# Side-chain swaps in a minibinder for a haloacid dehalogenase

The target was a haloacid dehalogenase from Thermoprotei, or possibly one domain of it. The site of interest was a helical stretch that mixed hydrophobic side chains with charges of both signs.

Target sequence: MSKELTILEKLELLIPGFKGYKQRELIREDDALVRRKVASILDDARLRVERLISSVKRRDITLALRLDDLRLELMKVAQMIRHATYGYAGLFDRVHIDEPELMRLLEMDYRLITQASAILEKVYEMNPTMEPQEFREKLEETFTLLNRLEDNIRLRERMFKTEEVSEGWKSYQ

Starting minibinder, 80 residues: MSPEDRQLMRRVDRALAAMAEEVIRAAESGRGAREALRQLGRTLVAAIRFLREDPALEPEAVRRLERRLVEHYRRGARAV

A model of the two together, with the target as the first chain:
């Protein structure tokens, strides 16, 4: 376990076409599933927000405009994660990742999903008959959650860009 | 265009006009004018997008309102 790439290299020398490539394909597939899941949850939240806008726009225009800001921000963050440049695929093309780094990556990705789910739950707590002040409070809480999710997406990209080069491959060699 | 649509457009116009007045007052007091102007600018962008996406509104009426909303922003900006 501690020398996964060393074991892989030995097996590749002995068995041409060894499963190392298959292991990379499996991990890339997981990355795409995570990113699509997060984006899908945010798209569901956006569709709910669109319905809220339609319900409030003729009686509380300032709330409707703020909800429209949320709609746009949900779209931006969903596109950001959907089209992230530095993900599993980029990482495995440049640097071998070791088991502890893989586990940290998987934990971070699970956290992105739970954060997106919390955003969707918050959006569903809002309804057109709610007291306006309570509505605005939940709306601003949703922005706060969404900003945290965006920050974590950026941290994920920075982690892939800078730290994987120095660790997995060097340890293996 | 329905009376409800005209009322919606008036509400948007009044909201940005009120925000422009807030910018002017902040500039006169010497505190918070730039932040107030930023909020007016964000609201302008949101309002224009909102109006353009409403299929019930007449495009020419929307364009006239947009020019008024931009003028509210410019009035606020001149005070800063």
């Amino acid at each position: 376990m501690s020398k996964e790439l060393t074991i892989l290299e030995k097996l590749e020398l002995l068995i041409p076409g060894f499963k190392g490539y298959k292991q990379r394909e499996l991990i890339r597939e997981d990355d795409a599933l995570v990113r699509r899941k997060v984006a899908s949850i945010l798209d569901d939240a956006r569709l709910r927000v669109e319905r809220l806008i339609s319900s409030v726009k003729r009686r509380d225009i300032t709330l409707a405009l703020r909800l429209d800001d949320l709609r746009l921000e949900l779209m931006k963050v969903a596109q950001m994660i959907r089209h992230a440049t530095y993900g599993y695929a980029g990482l495995f093309d440049r640097v071998h990742i070791d088991e502890p780094e893989l586990m940290r990556l998987l934990e971070m990705d699970y956290r992105l999903i739970t954060q997106a789910s919390a955003i969707l739950e918050k959006v569903y707590e809002m309804n057109p008959t709610m007291e306006p002040q309570e509505f605005r409070e939940k709306l601003e809480e949703t922005f706060t959650l969404l900003n945290r999710l965006e920050d974590n997406i950026r941290l994920r990209e920075r982690m892939f860009k800078t730290e994987e080069v120095s660790e997995g491959w060097k340890s293996y060699q | 265009m329905s009376p409800e649509d005209r009322q919606l457009m008036r509400r948007v116009d009044r909201a940005l006009a009120a925000m422009a007045e807030e910018v002017i007052r902040a500039a006169e007091s010497g505190r918070g004018a730039r932040e107030a102007l930023r909020q007016l600018g964000r609201t302008l962008v949101a309002a224009i997008r909102f109006l353009r996406e409403d299929p019930a509104l007449e495009p020419e009426a929307v364009r006239r309102l947009e020019r008024r909303l931009v003028e509210h922003y410019r009035r606020g900006a001149r005070a800063v």

Each step made one or two swaps in the best design so far. Every structure here, and every gain, loss or tie, was a computational estimate rather than a measurement.

## Step 1: R49M

Predicted binding with R49M worsened. The swap replaced a positive charge on the binder's second helix with a flexible hydrophobic chain. Neither the starting design nor the variant could be placed reliably on the target, so no particular contact could be blamed.

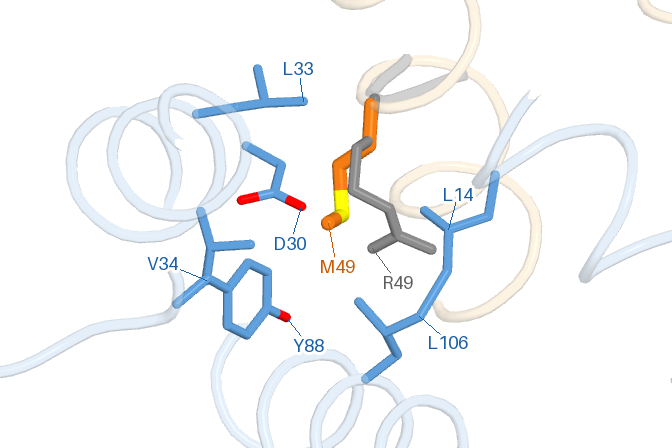
R49M near target L14, D30, L33, V34, Y88 and L106, with the old binder overlaid on the new pose (old side chain gray, new orange, target residues blue). These views use one predicted model apiece and draw its polar contacts as dashes; the discussion ignores those that don't recur across predictions.

## Step 2: F50R and E53K

In the F50R/E53K variant, the modelled interaction was weakened. Helix 2 traded an aromatic ring and an acid for two positive charges. The pose remained uncertain, and the two effects could not be separated.

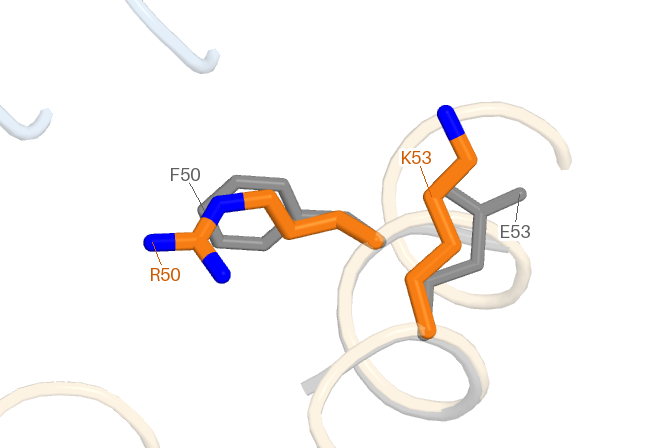
F50R and E53K, with the old binder overlaid on the new pose and no target residue near enough to draw.

## Step 3: A15G

With A15G, predicted binding deteriorated versus the best design so far. Glycine tends to loosen helices and may have done so in helix 1, though there was no dependable pose to inspect.

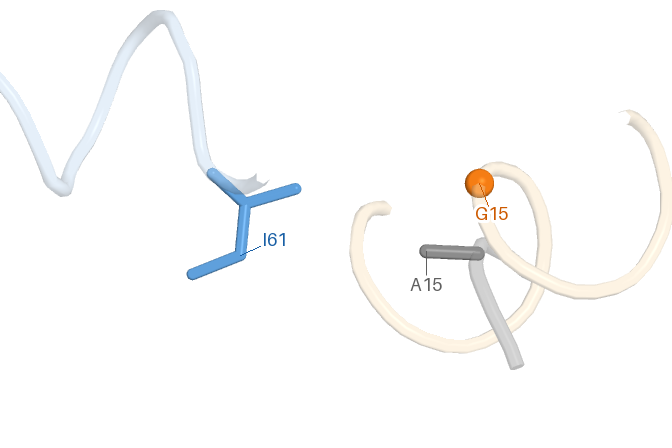
A15G beside target I61.

## Step 4: L8D and A46N

Computed binding with L8D and A46N worsened. Each of the first two helices exchanged a nonpolar side chain for a polar one. With the binder's position unresolved, contacts offered no explanation.

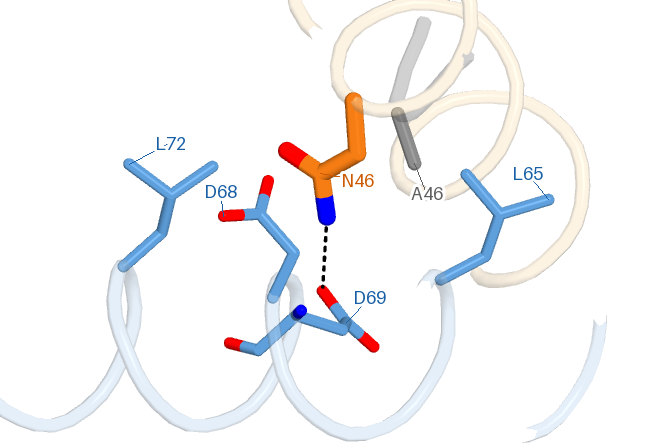
A46N with target L65, D68, D69 and L72.

## Step 5: L8F and R49M

In the L8F/R49M variant, the predicted interaction was weakened. Adding an aromatic ring on helix 1 did not make up for R49M, which had already fared poorly alone. Again, no trustworthy pose emerged.

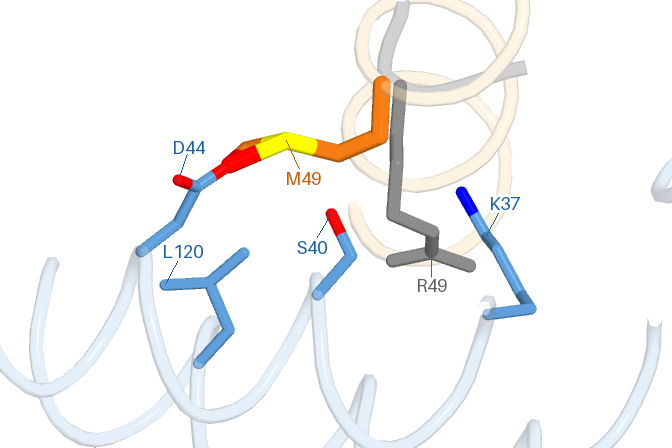
R49M near target K37, S40, D44 and L120, with the old binder overlaid on the new pose.

## Step 6: D5Q and R49K

With D5Q and R49K, modelled binding fell below the best design so far. Helix 1 lost a negative charge, while position 49 stayed positive but gave up arginine's broad hydrogen-bonding group. The placement was too uncertain to say which mattered.

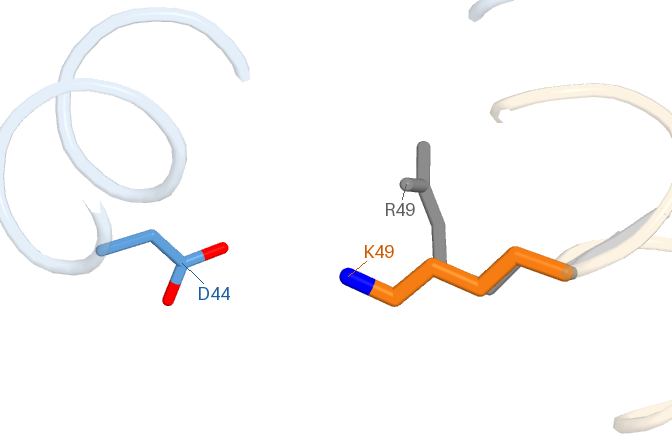
R49K near target D44, with the old binder overlaid on the new pose.

## Step 7: E4M and D5P

Predicted binding with E4M and D5P worsened. Two acids disappeared from the beginning of helix 1, and proline may have disturbed the backbone, but no reliable pose supported either explanation. The starting design remained in the lead.

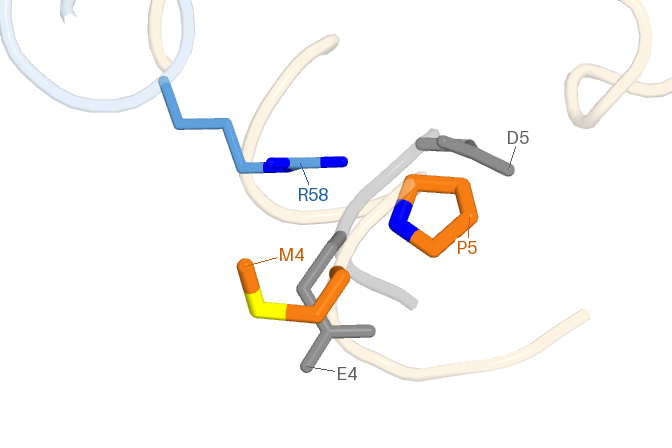
E4M and D5P with target R58.

## Step 8: R11D and I48Q

In the R11D/I48Q variant, the predicted interaction was strengthened. The binder now took a well-defined position, with D11 on helix 1 resting against target I61. Q48, on helix 2, made no consistent contact with the target.

Reversing the charge at position 11 plausibly suited a region holding target K57, R58 and R59, although no salt bridge from D11 appeared. Neither swap was tested alone, and both were carried forward.

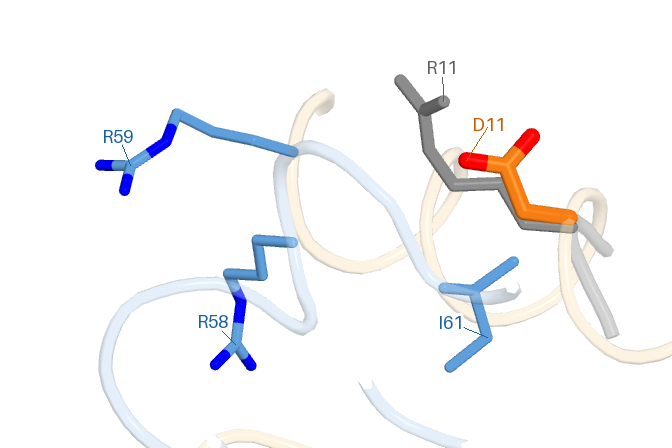
R11D with target R58, R59 and I61.

## Step 9: L8Y and F50M

With L8Y and F50M, computed binding improved over the best design so far. On helix 1, L8 had leaned on target R58, and the larger tyrosine reached both K57 and R58. An aromatic ring can lie along the long carbon stems of lysine and arginine.

On helix 2, F50 had covered target I53, I61, A64, L65 and D68, whereas methionine met only K57 and L65. One footprint grew as the other shrank, and the swaps were kept as a pair.

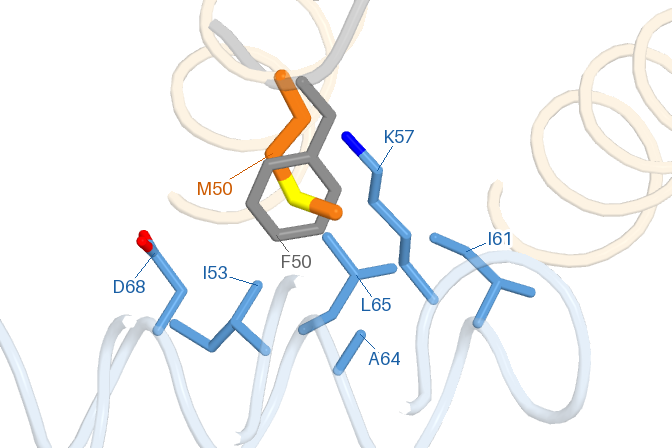
F50M with target I53, K57, I61, A64, L65 and D68.

## Step 10: A15V and A56S

Predicted binding with A15V and A56S held about level. On helix 1, A15 had grazed target I61, and valine added only glancing contact with T62 and L65. In the binder's loop, serine turned a faint touch on target R58 into a hydrogen bond. Such a bond may gain little when water can serve equally well. Neither swap was kept.

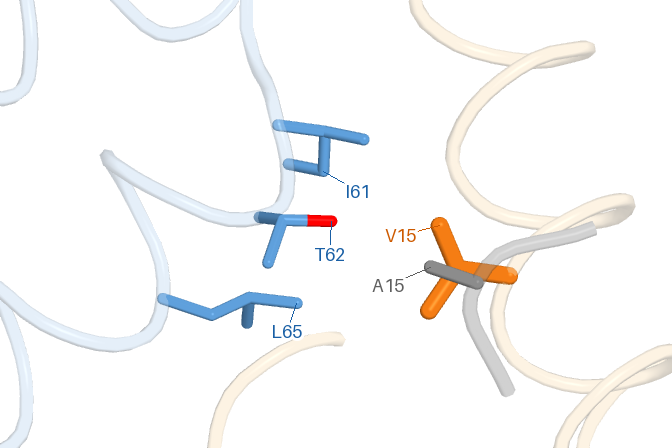
A15V with target I61, T62 and L65.

## Step 11: E4L and L57F

In the E4L/L57F variant, the modelled interaction was greatly weakened. Binder E4 had lain against target R58, and L57 in the binder's loop had brushed the same arginine. After the swaps, the binder no longer had a reliable pose.

Removing an acid beside a positive patch could have hurt, as could crowding the loop with a rigid ring. The pair was discarded.

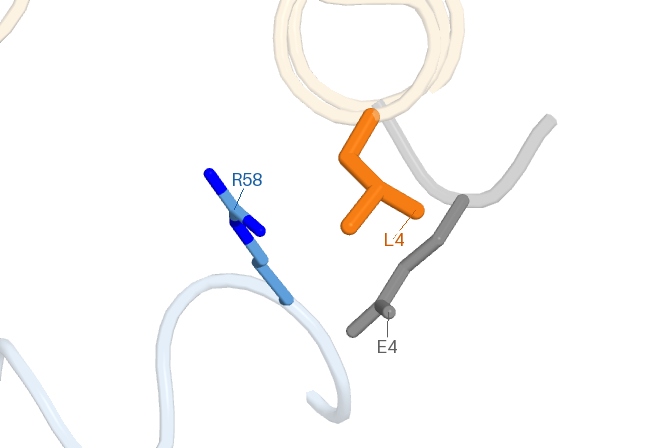
E4L beside target R58.

## Step 12: Q39R

With Q39R, predicted binding held roughly steady versus the best design so far. Q39 on helix 2 had hydrogen-bonded to target D69. Arginine, despite its complementary charge, found no lasting partner on the target. This suggested that the hydrogen bond contributed little, but with nothing gained, glutamine stayed.

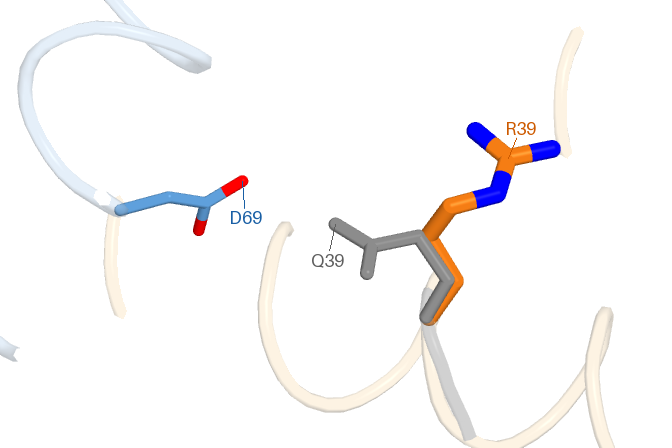
Q39R with target D69.

## Step 13: M50F

Computed binding with M50F improved. Methionine had contacted target K57 and L65, while the restored phenylalanine spread across I53, I61, A64, L65 and D68. Its broad ring probably fitted this mostly hydrophobic patch well enough to outweigh the loss of a salt bridge between binder D54 and target K57.

F50 was carried forward. The result also clarified step 9: the design now differed from that of step 8 only by L8Y, so the earlier gain belonged to the tyrosine.

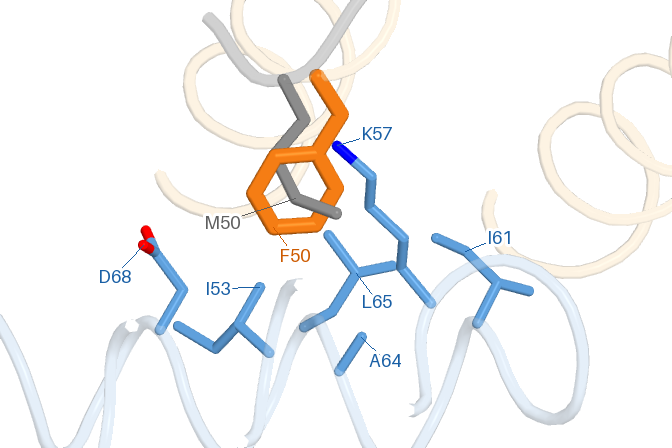
M50F with target I53, K57, I61, A64, L65 and D68.

## Step 14: A46D

In the A46D variant, the predicted interaction was sharply weakened. The small methyl group of A46, on helix 2, had sat against target D68. Aspartate still touched that residue but put a negative charge close to both D68 and D69. Repulsion was the likely cause of the drop, and alanine stayed.

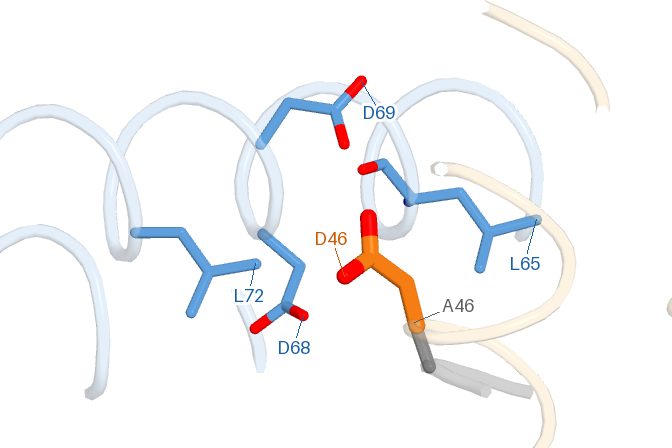
A46D with target L65, D68, D69 and L72.

## Step 15: M19S and T43N

With M19S and T43N, modelled binding improved over the best design so far. Position 19 on helix 1 had no persistent target contact before or after, and N43 on helix 2 rested on target L65 as threonine had.

Elsewhere, binder R42 gained a salt bridge to target D69, while binder F50 lost its contact with L65. A small shift of helix 2 may have favored the new charge pair, but neither swap could be credited alone. Both were kept.

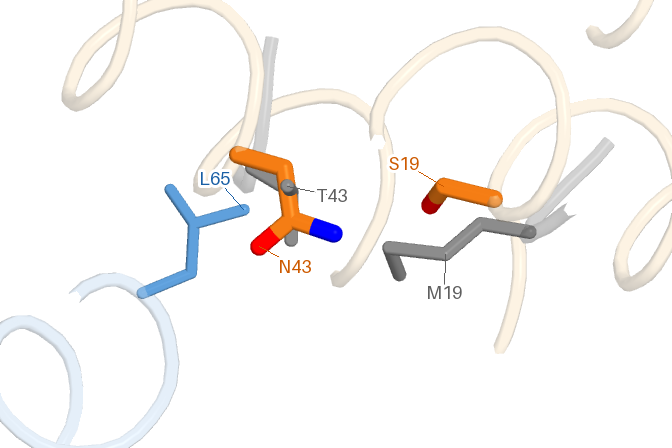
T43N and M19S with target L65.

## Step 16: Y8E and F50V

Predicted binding with Y8E and F50V worsened severely. Binder Y8 had lain along target K57 and R58, and F50 had covered target I53, K57, I61 and A64. Without the two rings, the pose became unreliable.

Valine was probably too short to span the hydrophobic patch, and any attraction between glutamate and the positive residues did not compensate. Both swaps were dropped.

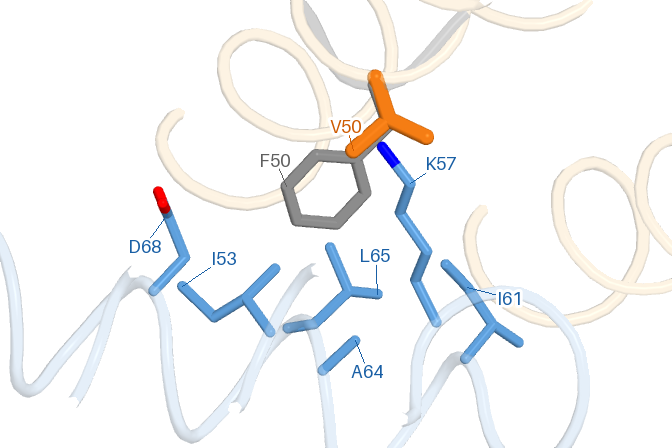
F50V with target I53, K57, I61, A64, L65 and D68, with the variant overlaid on the earlier design's pose.

## The resulting design

The best design overall came from step 15 and carried L8Y, R11D, M19S, T43N and I48Q. It was predicted to bind far better than the start, with a confidently modelled interface.

Final sequence: MSPEDRQYMRDVDRALAASAEEVIRAAESGRGAREALRQLGRNLVAAQRFLREDPALEPEAVRRLERRLVEHYRRGARAV

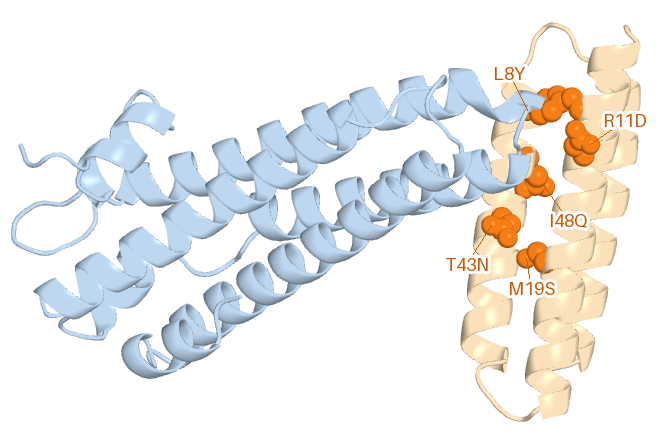
The whole final complex, with the target pale blue, the binder pale orange and side chains that differ from the start as orange spheres.

## What this target wants from a binder

The predictions favored two aromatic anchors: phenylalanine at binder position 50, over target I53, K57, I61 and A64, and tyrosine at position 8, along target K57 and R58. Smaller binder residues filled in around them, with V12 on target I61, N43 on L65 and A46 on D68.

Around that core, the favored design matched the target's charges. Binder D5 and D54 paired with target R58, and binder E53 with target K57. At the site's acidic end, binder R42 paired with target D69, and binder R49 with target D68 despite the nearby positive charge of target R71. The hydrogen bond from binder Q39 appeared dispensable.

The predictions argued against an acid at position 46 and against giving up the ring at position 50, most strongly when the ring at position 8 went too. They also disfavored E4L combined with L57F, beside target R58. Overall, they favored aromatic packing at the center, acids facing the target's basic end and arginines facing its acidic end.